Substitutions in a nanobody modelled against a Frankiaceae SWIM-type domain protein

The target is a SWIM-type domain-containing protein from Frankiaceae, possibly a single domain of it.

Target sequence: MDLSAAAASTTGVSEISTFCLRCGRRLTSPPSVSAGFGPGCTRHFRRTAPTLTGFTSQQLEDALELLELGGIVPLRGRRVWLTIGHRGATYRTAPTGQCTCAAGVHGKPCHHVAAVRLVVV

Starting nanobody sequence: QVQLVESGGGMVQPGGSLRLSCAASGFTFETLYDSWVRRAPGKGPEWVSVISSDGSYTSYADSVEGRFTISRDNAKNTLYLQMNSLKPEDTALYYCARLVYLEGYRAFNYWGQGTQVTVSS

Here is the predicted structure of the unmutated complex.
């Protein structure tokens, strides 16, 4: 995914910056702003995702995809996160394993939990 | 309720054209970027195009530049993608996405449910 071409559009409007959801570093480039993470944290997620236990390979790939596309943001105290589903619905997801998605309400693992765990570890 | 609803997909022969629409409603947070993202069968997401909230900047993936045009109508809160000279490689589920600022300069990307585009002879 290449959002780098959007960088030029931010210089003519108020400077857009966000903070990395993992390390707290200020983000100013459009790809980092859109994802919520800088390239170092993104590489970290790709390296560590295979080590997460309790998830299928597809769930880990879906989790990395979710992080890449900016579909995660912390709510109060980072104990609950807002996550986006494949069909555009929003869910509340906890790193302890709970999620309001269809799988989560049935007590099954989901890629939303995997994504949150990648960020908080 | 925040909602993004894509429409305008369908089947078309190579060389044909389609116009996708994305109706946005329920948003109260400041919009940073609107985007079109596509998922081809068996593939992850591929960024297609981005437009700034005031329409002053647009950008395209190399694979679609010159053939696709992103636009928005802020009065109707609607995003468009004009797709010309369509190729079989453009076959995908097309999503619109809206990146918004939340409090604390955090960004979150909402997605729609997608509209299917199929290019085949």
């Amino acid at each position: 995914m290449d959002l780098s071409a959007a960088a030029a559009s931010t210089t003519g409007v108020s400077e857009i910056s966000t903070f990395c959801l993992r390390c707290g570093r200020r983000l100013t480039s459009p790809p980092s702003v859109s994802a919520g993470f800088g390239p170092g944290c993104t590489r970290h997620f790709r390296r560590t995702a295979p080590t997460l236990t309790g998830f299928t390979s597809q769930q880990l790939e879906d989790a990395l995809e979710l992080l890449e596309l900016g579909g995660i943001v912390p709510l109060r105290g980072r104990r609950v996160w807002l996550t986006i589903g494949h069909r555009g619905a929003t869910y509340r997801t906890a790193p302890t394993g709970q999620c309001t998605c269809a799988a989560g309400v049935h007590g099954k693992p989901c890629h939303h939990v995997a994504a949150v765990r990648l960020v908080v570890v | 309720q925040v909602q993004l609803v894509e429409s305008g997909g369908g089947m078309v022969q190579p060389g044909g054209s389609l116009r996708l629409s994305c109706a946005a409603s329920g948003f109260t947070f400041e919009t940073l970027y609107d985007s079109w993202v596509r998922r081809a069968p068996g593939k992850g997401p591929e960024w297609v195009s981005v437009i700034s909230s005031d329409g002053s900047y647009t950008s395209y993936a190399d694979s679609v530049e010159g053939r696709f045009t992103i636009s928005r109508d802020n009065a109707k809160n609607t995003l468009y993608l004009q797709m010309n000279s369509l190729k079989p490689e453009d076959t995908a589920l097309y999503y619109c996405a809206r990146l918004v600022y939340l409090e604390g300069y955090r960004a979150f990307n909402y997605w729609g449910q997608g509209t299917q585009v199929t290019v085949s002879s």

The site on the target includes helical residues around Pro30 to Ala35 and Glu65 to Leu69, a loop at Gly70 and Gly71, and strands bearing Ile72, Val73, Ile84 and Thr90. The N-terminus and Ile16 also contribute. Residues are numbered sequentially along each chain, without an antibody numbering scheme. All structures and effects on binding are computed rather than measured. Each round alters the parent, meaning the best nanobody so far.

(1) Phe108Leu, in CDR3, has a positive predicted effect. Phenylalanine lies against target Gly71, Ile72, Val73, Leu82, Thr83 and Ile84, and leucine keeps these contacts except for Leu82 and Thr83. The nanobody shifts, bringing its Tyr33 onto target Val33 and its Val50 onto target Pro30, while its Gln113 leaves target Arg87. A smaller hydrophobic side chain may let the binder settle closer to the Pro30 helix. This variant becomes the parent.

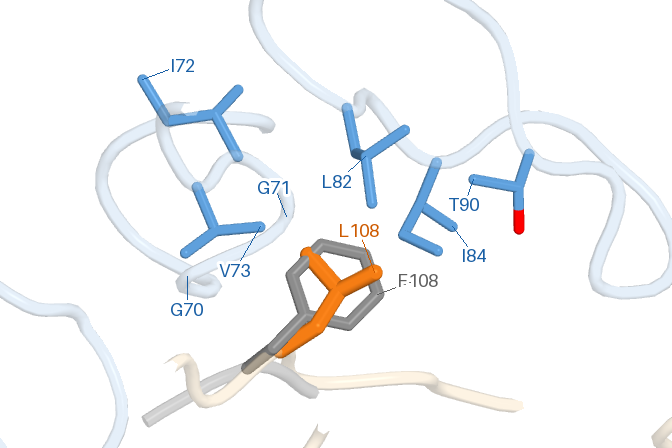
Phe108Leu beside target Gly71, Ile72, Val73 and Ile84, with the old side chain gray, the new one orange and target residues blue. Dashes in these pictures mark polar contacts in a single prediction; some don't hold up in repeat predictions, and the text doesn't count them.

(2) For Tyr105Phe, Arg106Lys and Ala107Ser, all in CDR3, the predicted effect is positive. Tyr105 only grazes the target's N-terminus, whereas Phe105 rests against Asp2 and Leu3 there. Lys106 keeps the contact with target Val73 and adds a hydrogen bond to the Pro74 backbone, while position 107 stays marginal. Elsewhere, binder Arg39 gains a salt bridge to target Glu68, and binder Trp47 and Tyr110 meet target Ser34 and Thr90, respectively. The gain cannot be assigned to one substitution, and all three are carried forward.

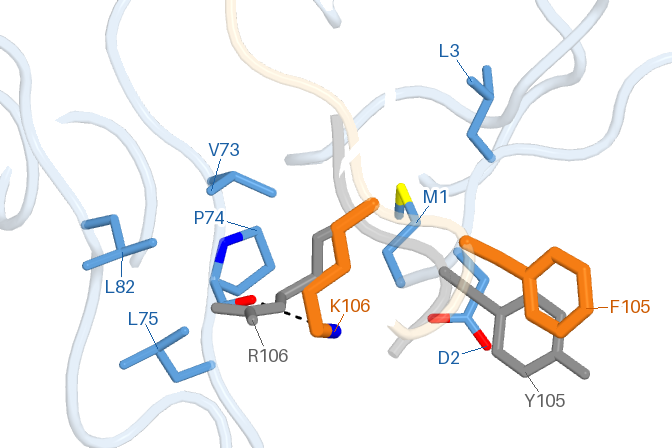
Arg106Lys and Tyr105Phe with target Asp2, Leu3, Val73 and Pro74.

(3) Tyr33Leu in CDR1, Val50Phe in CDR2 and Ser107Ile in CDR3 give a strongly negative predicted effect. In the parent, Tyr33 contacts target Ile16, Pro30 and Val33, and binder Val50 shares Pro30. The variant cannot be placed reliably, so its contacts are unknown. Removing one ring and adding another nearby could spoil the fit around Pro30, though Ile107 may also contribute. The parent is retained.

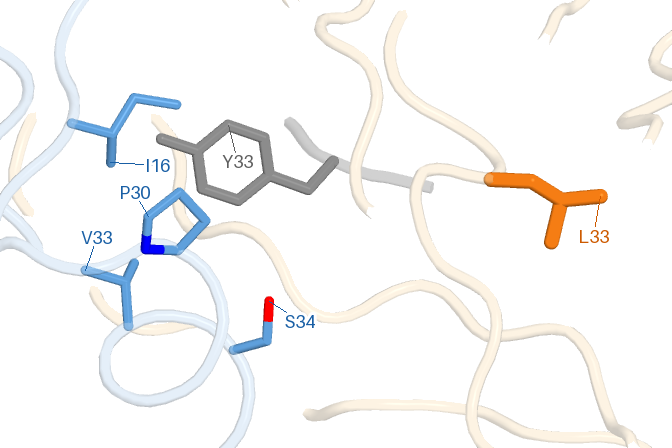
Tyr33Leu laid onto the parent's pose, near target Ile16, Pro30 and Val33.

(4) The predicted effect of Tyr33Ile with the CDR3 substitution Tyr101Phe is strongly negative. Ile33 still reaches target Ile16 but loses Pro30 and Val33, while either ring at binder position 101 only brushes the target's N-terminus. Binder Tyr57 also leaves Pro30, and the salt bridge to target Glu68 disappears. Isoleucine is probably too short to span the patch that tyrosine covers, although it is not tested alone. Neither substitution is kept.

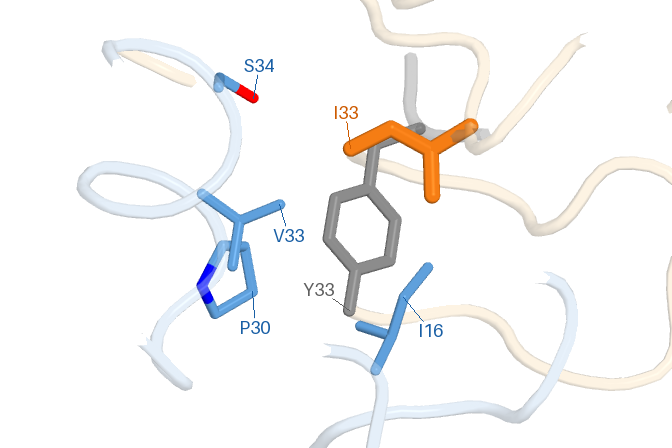
Tyr33Ile with target Ile16, Pro30, Val33 and Ser34.

(5) Combining Tyr33Pro, Ser56Thr in CDR2 and Tyr110Phe in CDR3 has a large negative predicted effect. The parent's Tyr110 lies against target Ile84, Gly88 and Thr90, and its Ser56 has no consistent partner. No dependable complex emerges for the variant. Proline removes the ring at position 33 and constrains the backbone, while phenylalanine removes the hydroxyl at 110, and either could matter. The parent stands.

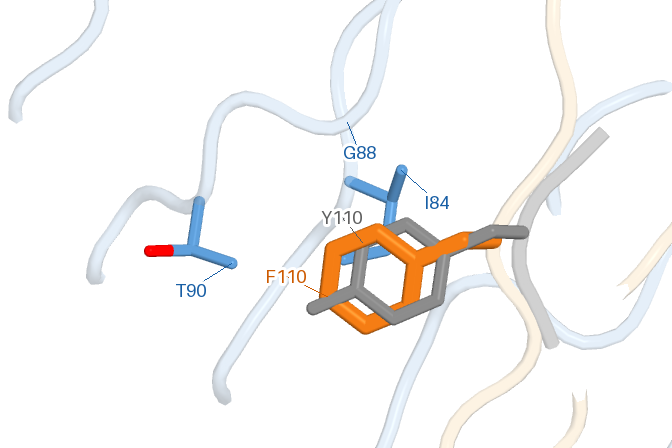
Tyr110Phe with target Ile84, Gly88 and Thr90.

(6) With Phe105Tyr, Ser107Ala and Leu108Phe, which restore starting residues, the predicted effect is strongly negative. Tyr105 loses the contacts with target Asp2 and Leu3, Ala107 remains peripheral, and Phe108 again extends to target Leu82 and Thr83. The binder shifts, regaining target Arg87 but losing polar links to Glu65 and Glu68 and a contact with Gly88. This agrees with the preference for leucine in round 1, without isolating it again. The reversions are discarded.

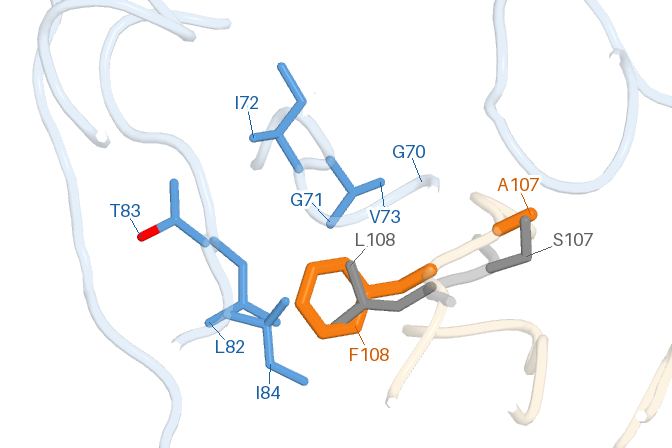
Leu108Phe and Ser107Ala beside target Gly70 to Val73 and Leu82 to Ile84.

(7) Ser56Thr alone is about neutral in its predicted effect. Serine makes no steady contact, and threonine merely skims target Ser9. The salt bridge from binder Arg39 to target Glu68 and the hydrogen bond from binder Tyr95 to target Glu65 are both lost, which suggests that neither is essential. The result also makes Thr56 an unlikely sole cause of the decline in round 5. The parent keeps serine.

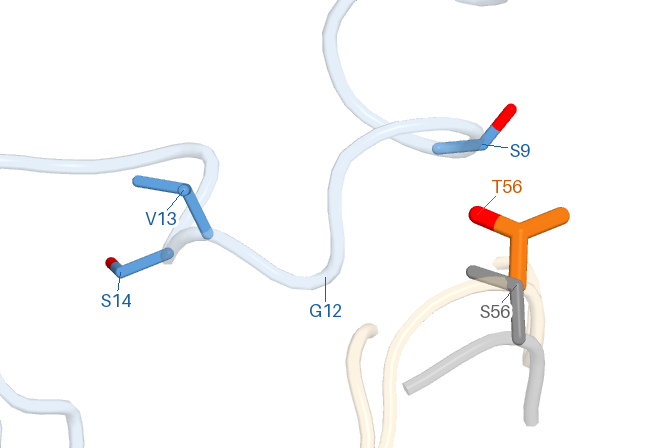
Ser56Thr with target Ser9, Gly12, Val13 and Ser14.

(8) Glu103Gly and Ser107Arg, both in CDR3, produce a positive predicted effect. Where Ser107 hardly engages the target, Arg107 lies against target Leu3 and Gly70 and hydrogen-bonds to the backbone of Gly70 and Ile72. Arginine's length and hydrogen-bond donors suit exposed backbone, plausibly explaining a gain that comes despite loss of the salt bridge to target Glu68. Position 103 has no steady contact before or after, but glycine could help by removing charge or loosening the loop. Both substitutions enter the parent.

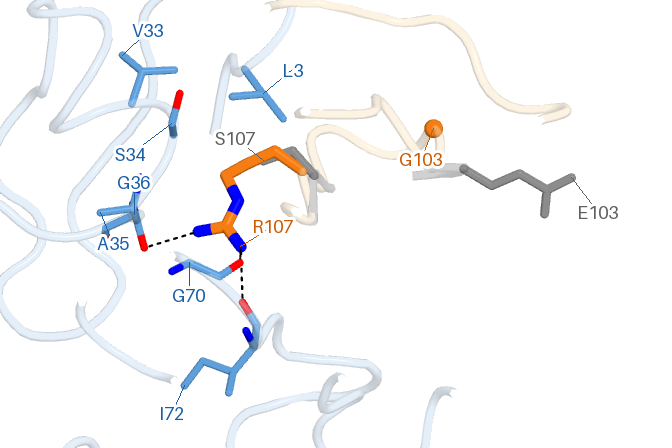
Ser107Arg and Glu103Gly with target Leu3, Ser34, Gly70 and Ile72.

(9) For Leu32Val in CDR1 together with Lys106Leu and Tyr110Ala, the predicted effect is strongly negative. In the parent, Leu32 contacts target Leu3 and Ile16, Lys106 lies along target Val73, and Tyr110 covers target Ile84, Gly88 and Thr90. The variant's placement is uncertain. Shortening positions 32 and 110 may strip packing from two separate patches, and the lost charge at 106 could also count. None is adopted.

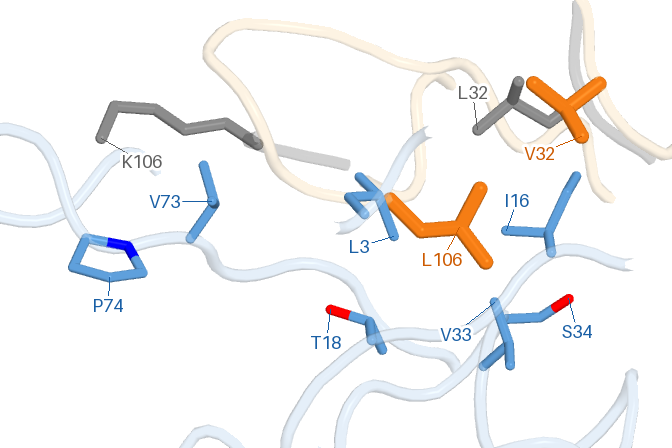
Lys106Leu and Leu32Val laid onto the parent's pose, near target Leu3, Ile16 and Val73.

(10) Phe105Tyr, Leu108Lys and Asn109Arg have a large negative predicted effect. The parent's Leu108 occupies the nonpolar surface around target Ile72, Val73 and Ile84. Its Asn109 hydrogen-bonds to the target Leu69 backbone and pairs main chain to main chain with Gly70. No reliable arrangement is obtained for the variant, but two long, charged side chains would be expected to fit this close-packed stretch poorly. The parent is unchanged.

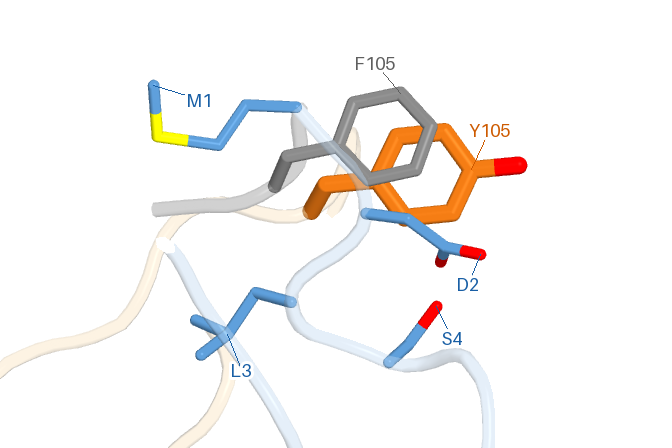
Phe105Tyr laid onto the parent's pose, beside target Met1 to Ser4.

(11) The predicted effect of Ser56Leu plus Leu99Phe is strongly negative. In the parent, Ser56 only brushes target Val13, while Leu99 of CDR3 sits against target Val33 and Ser34. The variant has no well-defined binding mode. A rigid ring at 99 may crowd the helix, although a cost from leucine at 56 cannot be excluded. Both are dropped.

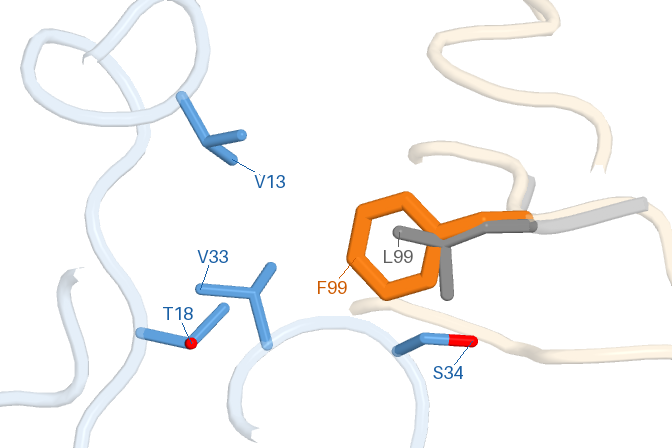
Leu99Phe with target Val13, Thr18, Val33 and Ser34.

(12) Phe105Asp has a roughly neutral predicted effect. Phenylalanine contacts target Met1 and Leu3, whereas aspartate just grazes target Thr18. Binder Tyr101 and Arg107 also lose packing against Leu3, and Arg107 against target Gly70. Meanwhile, binder Tyr33 hydrogen-bonds to target Ser14, binder Tyr57 meets target Val13, and binder Thr58 forms a main-chain hydrogen bond with target Thr11. These gains may offset the losses, so a ring at 105 appears dispensable. Phe105 remains in the parent.

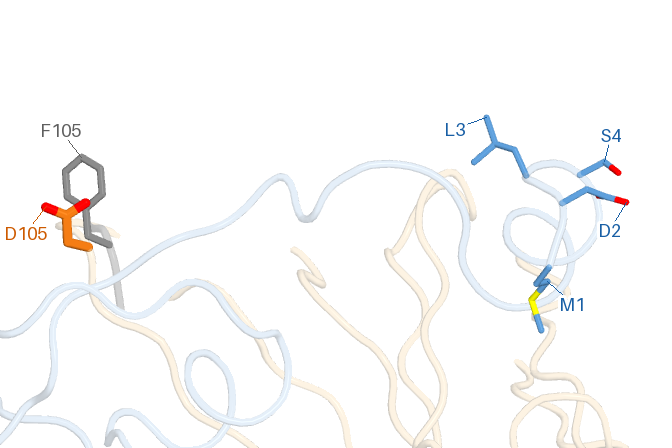
Phe105Asp with target Met1, Asp2, Leu3 and Ser4.

(13) With Lys106Arg, Arg107Ala and Leu108Met, the predicted effect is strongly negative. Arg106 preserves the contact with target Val73, but Ala107 loses arginine's packing and its hydrogen bonds to target Gly70 and Ile72. Met108 trades target Gly71 and Ile84 for Leu82 and Thr83, the residues that Phe108 also reaches. Binder Leu32 leaves target Ile16, while binder Trp47 gains target Ala35. The contacts point to positions 107 and 108 without separating them. The variant is set aside.

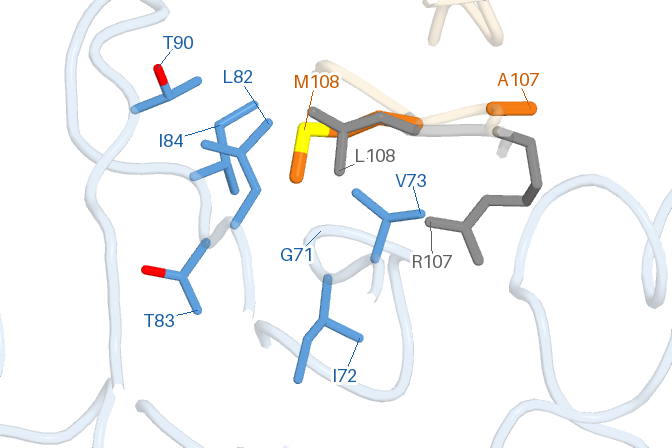
Leu108Met and Arg107Ala beside target Gly71 to Val73 and Leu82 to Ile84.

(14) Tyr33Phe, Ser59Leu in CDR2 and Tyr110Pro yield a large negative predicted effect. Phe33 keeps tyrosine's packing partners, and Leu59 settles against target Pro30 and Pro31, where serine made only slight contact. Pro110 retains target Ile84 but loses Gly88 and Thr90. Among other rearrangements, binder Tyr101 and Arg107 leave target Leu3. Proline is the likeliest cause, since it removes an aromatic ring and restricts the CDR3 backbone, but it is not isolated. The parent is kept.

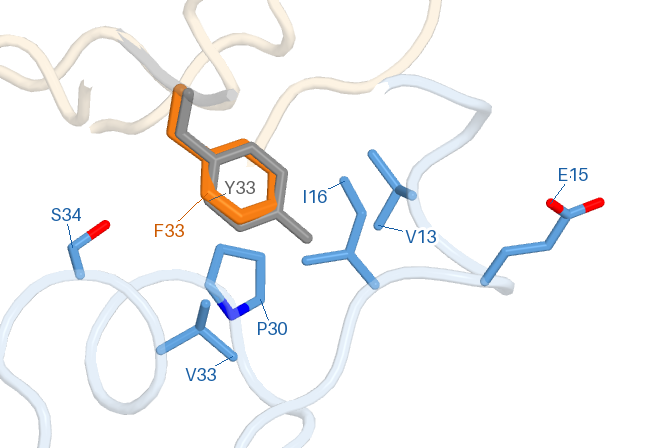
Tyr33Phe with target Ile16, Pro30 and Val33.

(15) For Tyr33Trp, Leu108Ser and Tyr110Met, the predicted effect is strongly negative. In the parent, Tyr33 covers the patch at target Pro30, while Leu108 and Tyr110 both meet target Ile84. The variant cannot be positioned with confidence. Serine offers little nonpolar surface, tryptophan may be too bulky and methionine lacks a flat ring, so any of them could be responsible. None is carried forward.

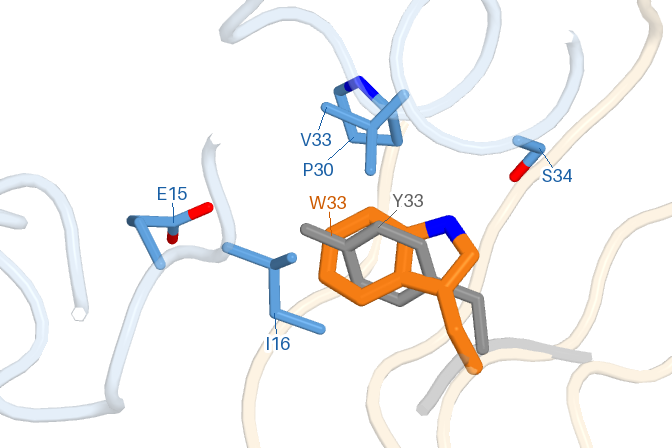
Tyr33Trp laid onto the parent's pose, near target Ile16, Pro30 and Val33.

The best design overall is the variant from round 8, which differs from the start by Glu103Gly, Tyr105Phe, Arg106Lys, Ala107Arg and Phe108Leu. Their combined predicted effect is strongly positive, and the interface is modelled with confidence.

Final nanobody sequence: QVQLVESGGGMVQPGGSLRLSCAASGFTFETLYDSWVRRAPGKGPEWVSVISSDGSYTSYADSVEGRFTISRDNAKNTLYLQMNSLKPEDTALYYCARLVYLGGFKRLNYWGQGTQVTVSS

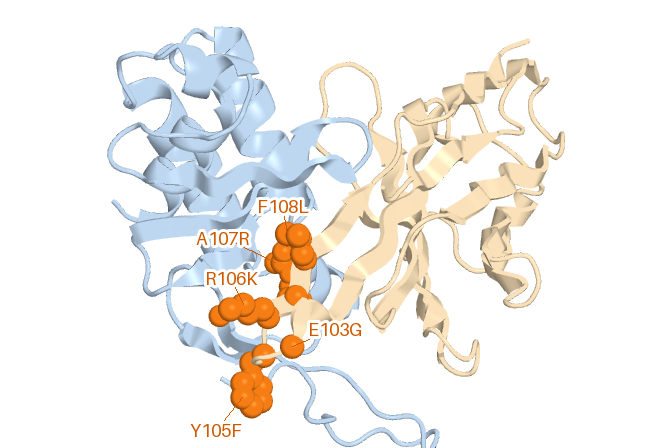
The final complex, with the target pale blue, the nanobody pale orange and side chains that differ from the start as orange spheres.

Against this target, the predictions favor a CDR3 that follows target Leu69 to Val73, combining backbone hydrogen bonds with compact nonpolar packing. The clearest preference is for leucine over phenylalanine at binder position 108. Beside it, the favored design has a long hydrogen-bond donor, Arg107, a small polar residue, Asn109, and an aromatic ring, Tyr110, over target Ile84 and Thr90. At a second patch, binder Tyr33 spans target Ile16, Pro30 and Val33, supported by the binder's aliphatic Leu32, Val50 and Leu99. Framework residues Val37, Pro45, Trp47 and Trp111 surround target Leu69, and binder Arg39 pairs with target Glu65, although these positions are never varied.

Binder positions 56 and 105 tolerate threonine and aspartate, respectively. The predictions disfavor variants that replace Tyr33 or Tyr110, shorten Arg107, put rings at 50 or 99, or make 108 aromatic, longer or polar. Most of these cautions come from combined substitutions and are therefore less certain for any single position.